Binder design review: damage-inducible protein DinB

The target is damage-inducible protein DinB from Bacillales.

Target sequence: MIHFFEYNWQVRDEWFSWCYQLSREELLKKRTGGMSSILQTFFHIIDVEYSWIRAIQGKQDIVLSFEEHDTLEKLQALSSAHRPEIADFLSHLNFSNKRYVTVPWDSTSYTEADILHHIIIHEIHHIGQLSIWAREVNKQPISSHYVGRNIKDIPSYFSKNN

Starting minibinder: QSERMRRLERRAEEAEERIEEVIEMKKKAGPERAARLEKILQKLRVELKYLYFAMDFVEAQEN

The predicted pose of the binder on its target:
């Protein structure tokens, strides 16, 4: 489901841009739900995505620190830095073989397909919290619609070579 | 809120507090002690990551 990663990245980037209207205090404010703050929620989304993608690839886990990525600019840079690796992996994806993946944070193994769906759905779930918080601060949330978006085909990141 | 979620939250708060303490100690340490404290910090960050990932699983079950 390569197009859902593109959808998630488009929506994430729109929320990054939206968040620049907020102060650092508002971005770090402890709120109900999600991962408590807007910045911590972005960090968690990015960390879950990258951690599971590395696990599918059989790569060693990378433990990120929120303290080193505690601004919108740093989180955008972190998100952007991961995307070429993720896009390359997705471009070679083959669902013909059922492969079980083990991870250091869970005793259960999961299929590659289940993990990919989990990453997609996990982000959508947490992005939903941002929409609630936007309304709590009296602002218009980013549209969640998939229909009508210009979803680029993988490997669009490689063709953009900017 | 489930009792499992409360335990995970408490453990995460404890790890966060300990991480802050170790960061402050590292700022005051010489190079050799800072390297040892960095190893402790890495272990705490792994623990915190796994706690946050576990919280997602519990939260999803409630829905």
């Amino acid at each position: 489901m390569i197009h859902f990663f593109e959808y998630n990245w488009q929506v994430r980037d729109e929320w990054f841009s939206w968040c620049y209207q907020l102060s650092r205090e508002e971005l770090l404010k402890k709120r109900t739900g999600g991962m408590s703050s807007i910045l911590q929620t972005f960090f968690h989304i990015i960390d879950v995505e990258y951690s599971w993608i590395r696990a599918i690839q059989g790569k060693q886990d990378i433990v990120l620190s929120f303290e080193e990525h505690d601004t919108l600019e740093k989180l955008q840079a972190l998100s952007s830095a991961h995307r070429p690796e993720i896009a390359d992996f997705l471009s070679h994806l083959n669902f013909s073989n059922k492969r079980y993946v083990t991870v250091p944070w869970d005793s259960t193994s999961y299929t590659e397909a289940d993990i990919l769906h989990h990453i997609i759905i996990h982000e959508i779930h947490h992005i939903g919290q941002l929409s609630i918080w936007a309304r709590e601060v009296n602002k218009q949330p980013i549209s969640s619609h998939y229909v009508g978006r210009n979803i680029k085909d993988i490997p669009s990141y490689f063709s953009k070579n900017n | 809120q489930s009792e499992r979620m409360r335990r995970l939250e408490r453990r995460a708060e404890e790890a966060e507090e300990r991480i802050e303490e170790v960061i402050e100690m590292k700022k005051k340490a010489g190079p050799e002690r800072a390297a040892r404290l960095e190893k402790i910090l890495q272990k705490l960050r792994v623990e915190l990551k796994y706690l946050y990932f576990a919280m997602d699983f519990v939260e999803a079950q409630e829905n």

All structures and outcomes here are computational predictions, and real binding may differ.

Step 1. The binder's second helix takes two edits, D to G at position 56 and E to D at position 59. D56 hydrogen-bonds to target H44, H122 and H126, while E59 only grazes H125 and H126. The pair is predicted to be deleterious. G56 makes no lasting contact and D59 just reaches target Q129. The likely cost is the carboxylate that served the histidine cluster.

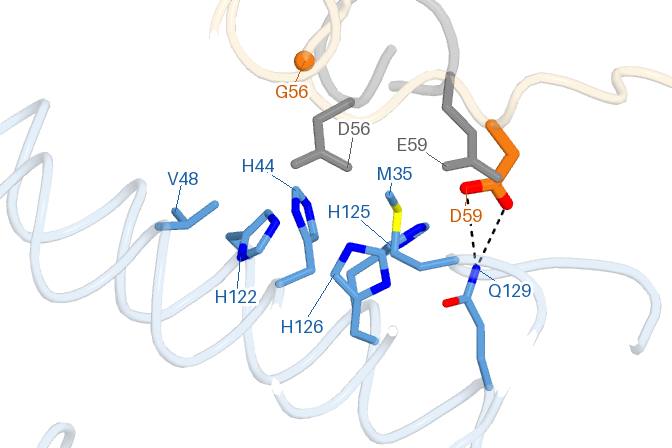
D to G at 56 and E to D at 59 near target H44, H122 and H126, with old side chains gray, new ones orange and target residues blue. In every panel, a dashed line is a polar contact in that particular model; only those that persist from model to model count as bonds in the text.

Step 2. The edits are Y to E at position 52 and F to I at position 53. Y52 rests on target M35, and F53 lies against H44, D47, V48, S51 and W105. Predicted affinity is lower. E52 still meets M35, but I53 keeps only W105, suggesting that a short, branched side chain cannot span the surface the ring covers.

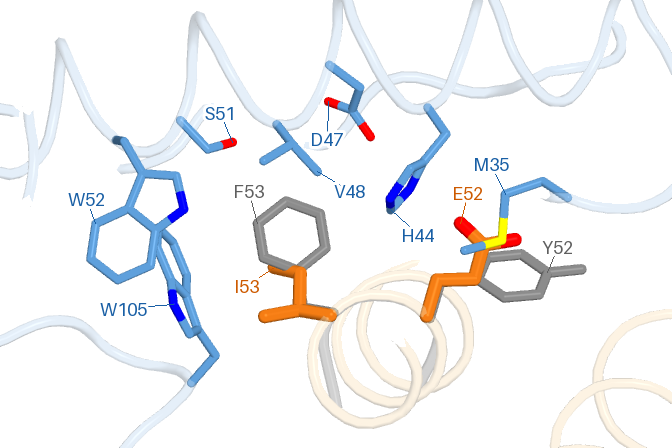
Y to E at 52 and F to I at 53, with target M35, H44, V48 and W105.

Step 3. This step changes I to V at position 19, in the first helix, and Y to W at position 50. I19 brushes target E67, and Y50 packs against P104 and W105. The modelled interface deteriorates. V19 loses its contact and W50 keeps only P104, while binder A54 and F57 pick up W105. With losses and gains together, the contacts leave the cause unclear.

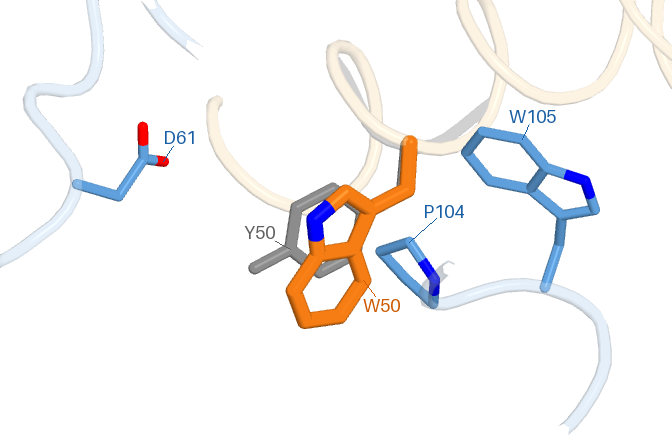
Y to W at 50, with target D61, P104 and W105.

Step 4. F to Q at position 53 comes with D to S at position 56, replacing the ring on target V48 and W105 and the acid at the histidines. The variant is expected to be a much weaker binder, and it cannot be placed reliably on the target. Losing both sets of contacts probably leaves too little to hold the helix.

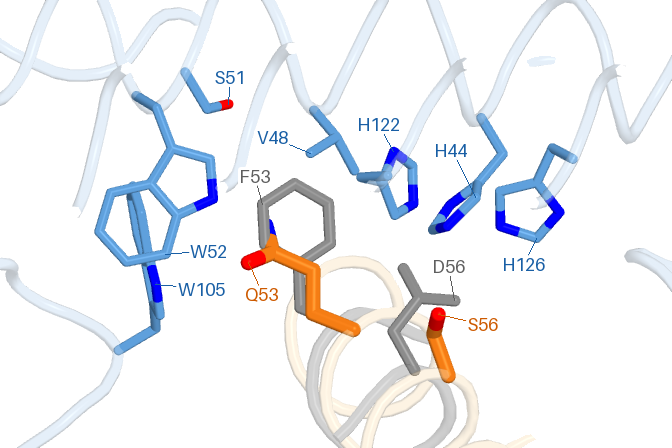
F to Q at 53 and D to S at 56, with target H44, V48, W105, H122 and H126.

Step 5. Here the edits are I to N at position 23, which packs on target E67, and D to Y at position 56, which bonds to the histidines. Predicted affinity falls. N23 hydrogen-bonds to E67, and Y56 lies against target H118, H122, H125 and H126 without bonding to them. Bulk seems a poor substitute for the aspartate's hydrogen bonds, though N23 may share the cost.

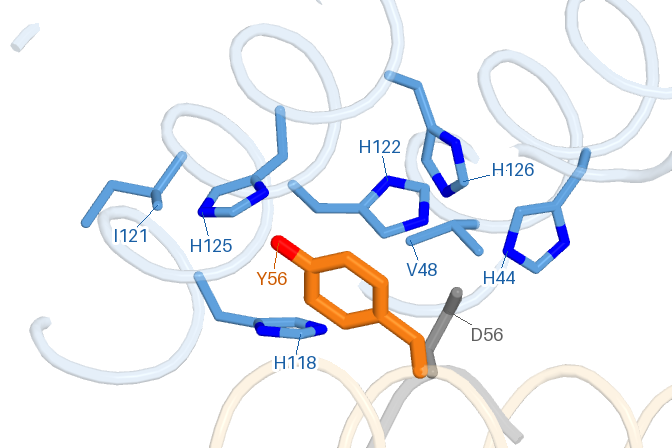
D to Y at 56, with target H44, H118, H122, H125 and H126.

Step 6. The edits are E to Q at position 16, E to R at position 20, K to R at position 49 and Y to S at position 52. Neither glutamate has a steady contact. K49 forms salt bridges with target D47 and D61 and hydrogen-bonds to S51 and the I62 backbone, while Y52 rests on M35. The set is predicted to be beneficial and becomes the parent. R49 gives up S51, keeps the other bonds and adds packing on V63. S52 hydrogen-bonds to target H44, binder M55 takes over M35, and binder E13 pairs with target K30. Q16 grazes the target and R20 has no steady partner. Shedding negative charge may suit this acidic surface, but no edit can be credited alone.

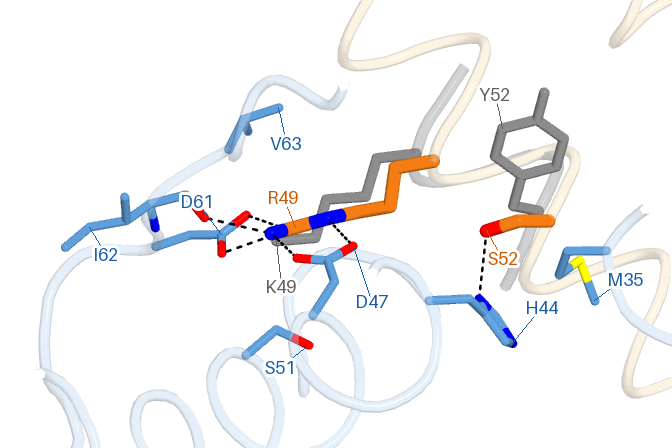
K to R at 49 and Y to S at 52, with target M35, H44, D47, D61 and V63.

Step 7. R to Y at position 49 is paired with M to K at position 55. R49 bridges target D47 and D61, and M55 leans on M35. Predicted affinity is far lower, and no trustworthy binding arrangement emerges. Tyrosine cannot form those salt bridges, a plausible cause, although K55 also puts a charge beside a nonpolar partner.

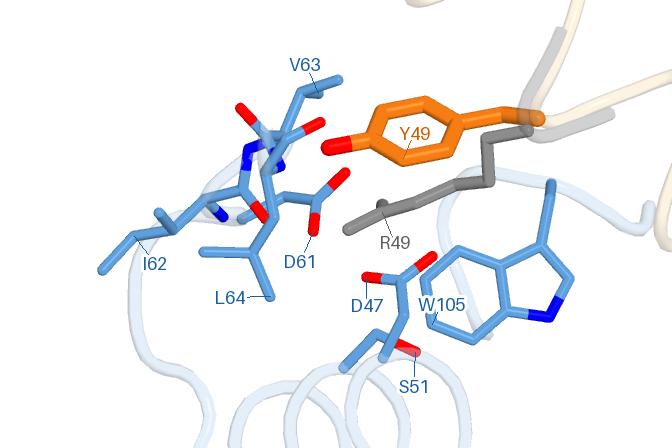
R to Y at 49, with the variant overlaid on the parent's pose near target D47, D61 and V63.

Step 8. The edits are Q to Y at position 16, lightly touching target Q40, F66 and E67, and F to E at position 53, packed on H44, V48 and W105. A weaker binder is expected. Y16 settles on Q40 and F66, but E53 retains only W105, and binder S52 loses its bond to H44. A carboxylate probably fits badly on this largely nonpolar patch beside target D47.

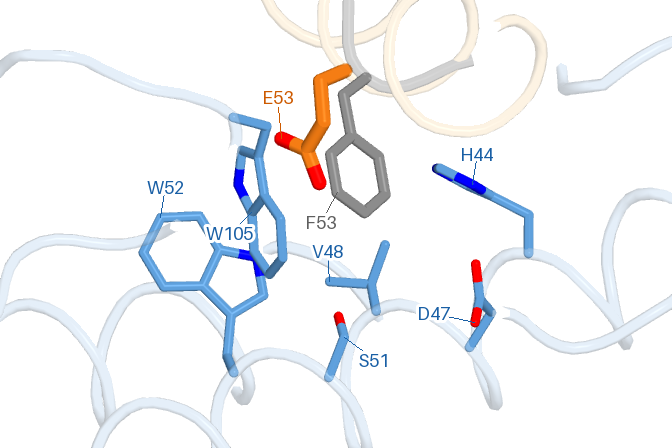
F to E at 53, with target H44, D47, V48 and W105.

Step 9. This step combines Q to A at position 16, V to Y at position 46, F to L at position 53 and D to E at position 56. Q16 skims the target, V46 packs on V63, F53 covers H44, V48 and W105, and D56 bonds to the histidines. The modelled interface deteriorates sharply. A16 grazes E67, and Y46 and E56 keep their predecessors' contacts, but L53 reaches only W105. Binder M55 and E59 also lose target M35 and H125. The missing ring is one suspect, and the longer acid may displace the helix.

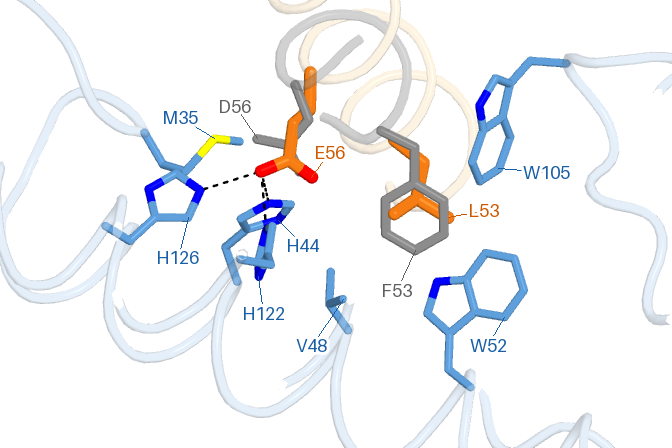
F to L at 53 and D to E at 56, with target H44, V48, W105, H122 and H126.

Step 10. Two earlier edits are reversed, with Q to E at position 16 and S to Y at position 52. Q16 sits loosely by target Q40, F66 and E67, and S52 hydrogen-bonds to H44. The reversal is predicted to be deleterious. E16 pairs with target K30, and Y52 packs on M35 and Q40 and hydrogen-bonds to the latter. These added contacts do not explain the decline, but the result suggests that at least one of the two positions contributed in step 6.

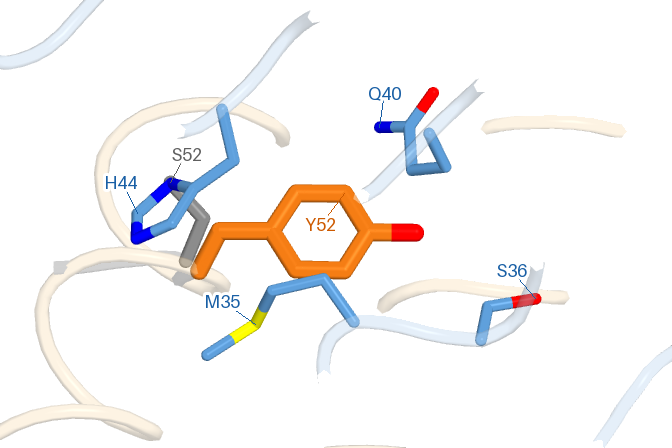
S to Y at 52, with target M35, Q40 and H44.

Step 11. The edits are E to V at position 13, I to F at position 19, R to Q at position 49 and E to M at position 59. In the parent, these residues meet target K30, E67, the D47 and D61 pair, and H125, respectively. Predicted affinity drops steeply, and the binder shifts on the target. V13 loses contact, F19 moves to V63 and M59 to G34. Q49 hydrogen-bonds to D61 and touches W105, while binder R45 takes over both aspartates. That exchange suggests this acidic site draws in a positive charge even at the expense of other contacts.

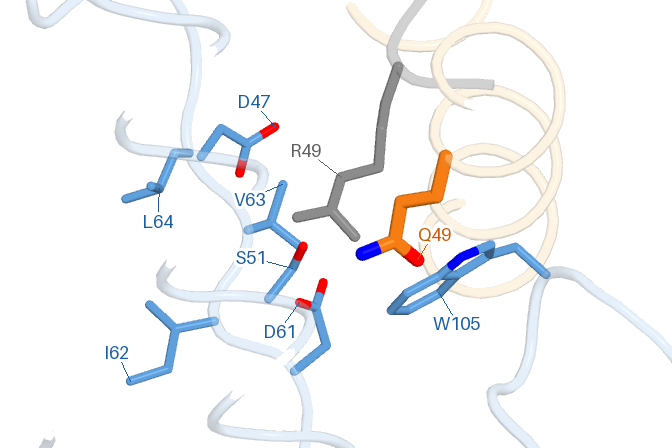
R to Q at 49, with target D47, D61, V63 and W105.

Step 12. R to K at position 45 accompanies Y to L at position 50. R45 hydrogen-bonds to and packs on target S65, and Y50 lies on W105. The modelled interface improves, and both edits pass into the parent. K45 packs on V63 and S65 and forms a salt bridge with E68, while L50 only brushes W105. The new charge pair may explain the gain, and an aromatic residue appears unnecessary at 50.

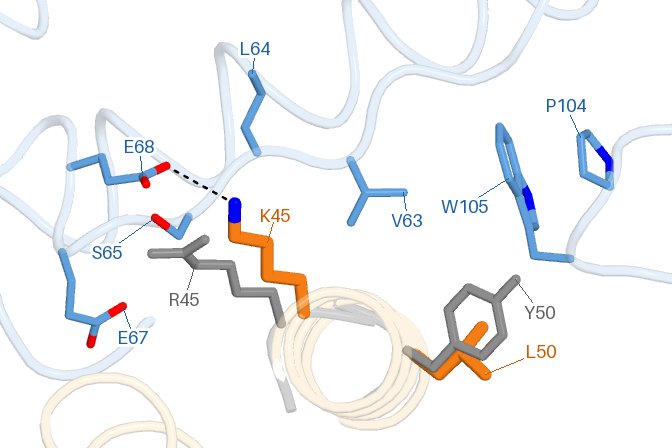
R to K at 45 and Y to L at 50, with target V63, S65, E68 and W105.

Step 13. The edits are R to H at position 20, which now forms a salt bridge with target E67, and D to H at position 56, which bonds to the histidine cluster. The pair is predicted to be strongly deleterious, with no dependable placement of the binder. Histidine is mostly uncharged at neutral pH, so it probably replaces neither the base nor the acid.

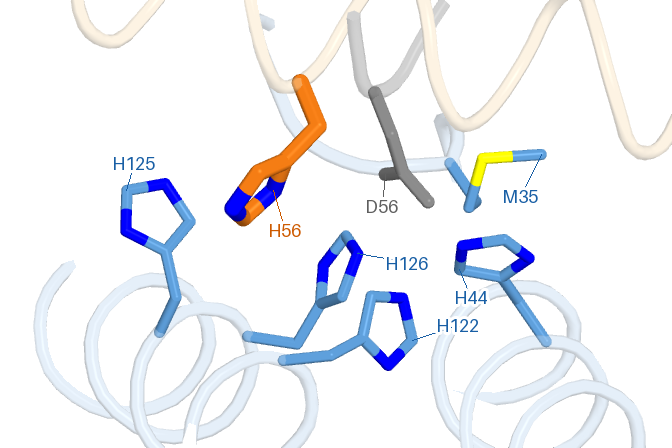
D to H at 56, with target H44, H122 and H126.

Step 14. This step makes R to Q at position 20 and R to Q at position 49. R20 pairs with target E67, and R49 with D47 and D61. A far weaker binder is expected. Q20 stays on E67 and hydrogen-bonds to S65, while Q49 only packs on W105. The salt bridges of both arginines are gone, so polarity without charge seems insufficient here.

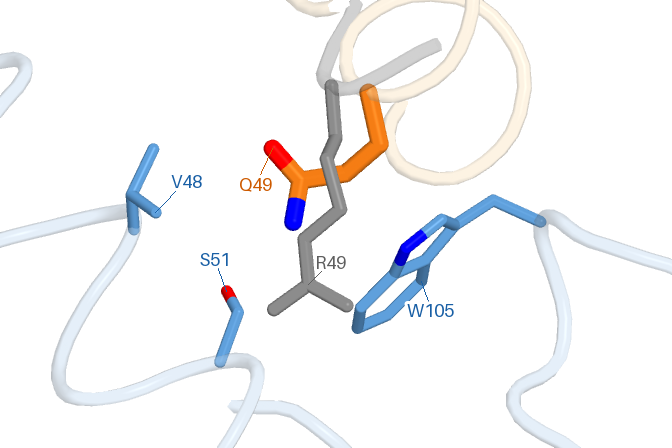
R to Q at 49, with the parent overlaid on the new pose near target V48, S51 and W105.

Step 15. The first helix takes E to D at position 13 and I to L at position 23. E13 pairs with target K30, and I23 packs on E67. The edits are predicted to be neutral, and the parent stands. D13 keeps the salt bridge, and L23 touches both E67 and E68. Each swap preserves the side chain's character, which likely accounts for the small effect.

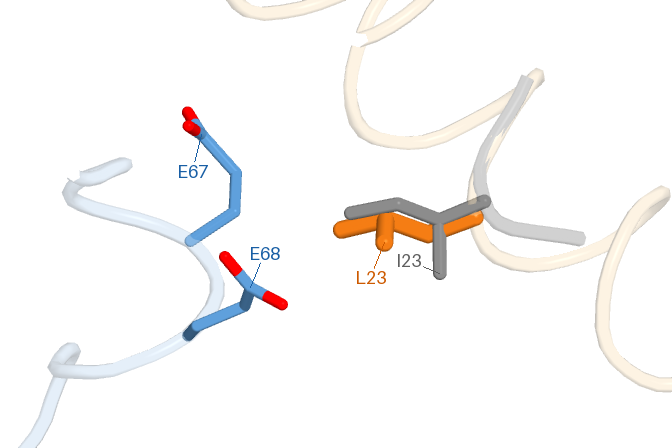
I to L at 23, with target E67 and E68.

Step 16. The edits are E to D at position 13, Q to E at position 16, K to Y at position 45 and V to K at position 46. E13 pairs with target K30, Q16 grazes Q40 and E67, K45 meets V63, S65 and E68, and V46 packs on V63. Predicted affinity is about the same, so none is carried forward. D13 keeps K30 and K46 keeps V63, while E16 hydrogen-bonds to Q40 and Y45 to S65. Binder positions 20 and 45 lose their salt bridges to E67 and E68, which implies that these outer pairs are replaceable.

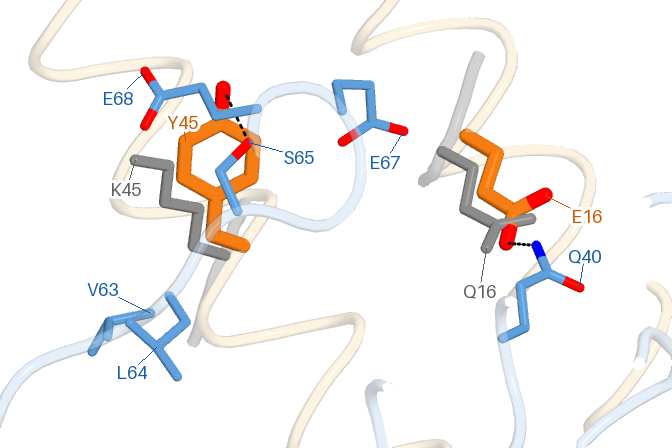
K to Y at 45 and Q to E at 16, with target Q40, S65, E67 and E68.

Step 17. I to L at position 23 comes with L to F at position 48. I23 packs on target E67, and L48 has no steady contact. Predicted affinity is higher, and this design becomes the parent. L23 moves to E68, and F48 just reaches target Q40 and F43. Binder Q16 gains a hydrogen bond to E67 and K45 packs on L64, while S52 lets go of H44. Since the L23 edit brings no net gain in step 15, F48 may be helping to seat the helices, though it is never tested alone.

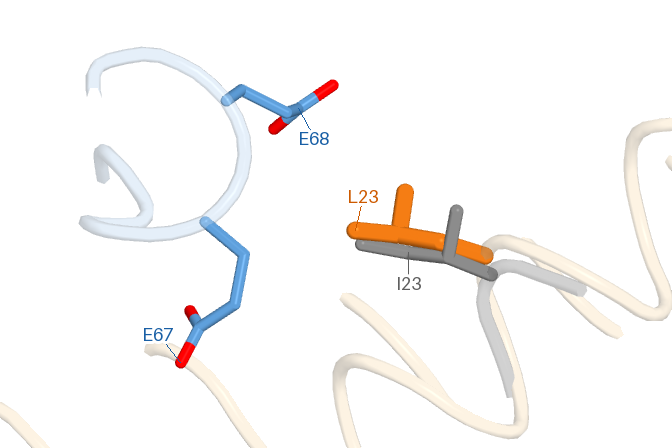
I to L at 23, with target E67 and E68.

Step 18. The edits are F to Y at position 53, on target H44, V48 and W105, and D to Q at position 56, at the histidine cluster. The modelled interface deteriorates greatly. Both new residues keep the old contacts, and Y53 adds a hydrogen bond to target S51, but binder M55 and E59 lose M35 and H125. The contacts only partly explain so large a drop. The lost charge at 56 or a crowded hydroxyl at 53 could be responsible.

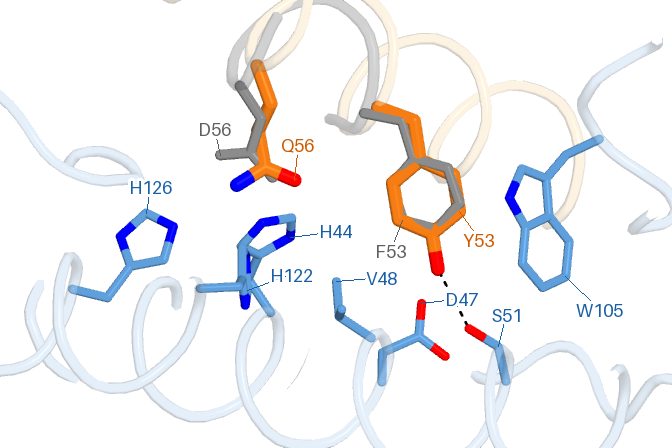
F to Y at 53 and D to Q at 56, with target H44, V48, S51, W105, H122 and H126.

The best design is that of step 17, carrying the edits of steps 6, 12 and 17. It has a confidently modelled interface and is expected to be a much stronger binder than the starting design.

Final sequence: QSERMRRLERRAEEAQERIREVLEMKKKAGPERAARLEKILQKLKVEFRLLSFAMDFVEAQEN

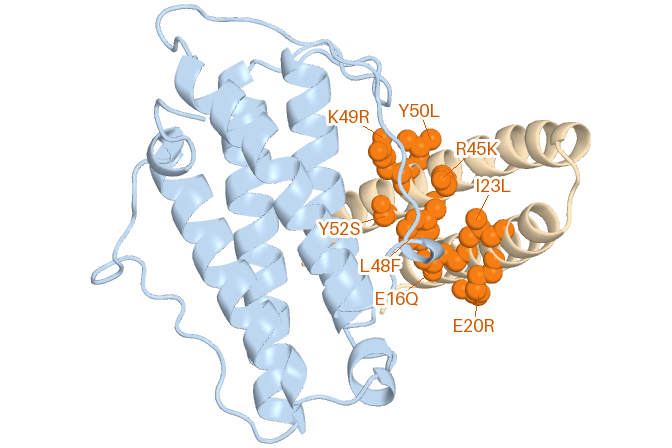
The final complex, with the target pale blue, the binder pale orange and side chains that differ from the start as orange spheres.

The predictions favor a binder built around three positions on its second helix. Position 49 calls for a long, positive side chain, arginine in the best design, to engage target D47 and D61. Position 53 calls for phenylalanine across target H44, V48 and W105. Position 56 calls for aspartate at target H44, H122 and H126. Every variant that removes the charge at 49 or replaces F53 or D56 fares worse, although each carries other edits too. Even close relatives, such as tyrosine at 53 and glutamate or glutamine at 56, are best avoided on this evidence.

Around that core, the predictions favor modest side chains, serine at 52 and leucine at 50, with binder M55 on target M35 and E59 at H125. Binder Q16, I19, R20, L23, K45 and V46 line the target stretch from V63 to E68, where several substitutions appear tolerated, and F48 sits at the edge of the interface. Either acid at position 13 can pair with target K30. Extra contacts at the margins do not appear to make up for disturbing the core.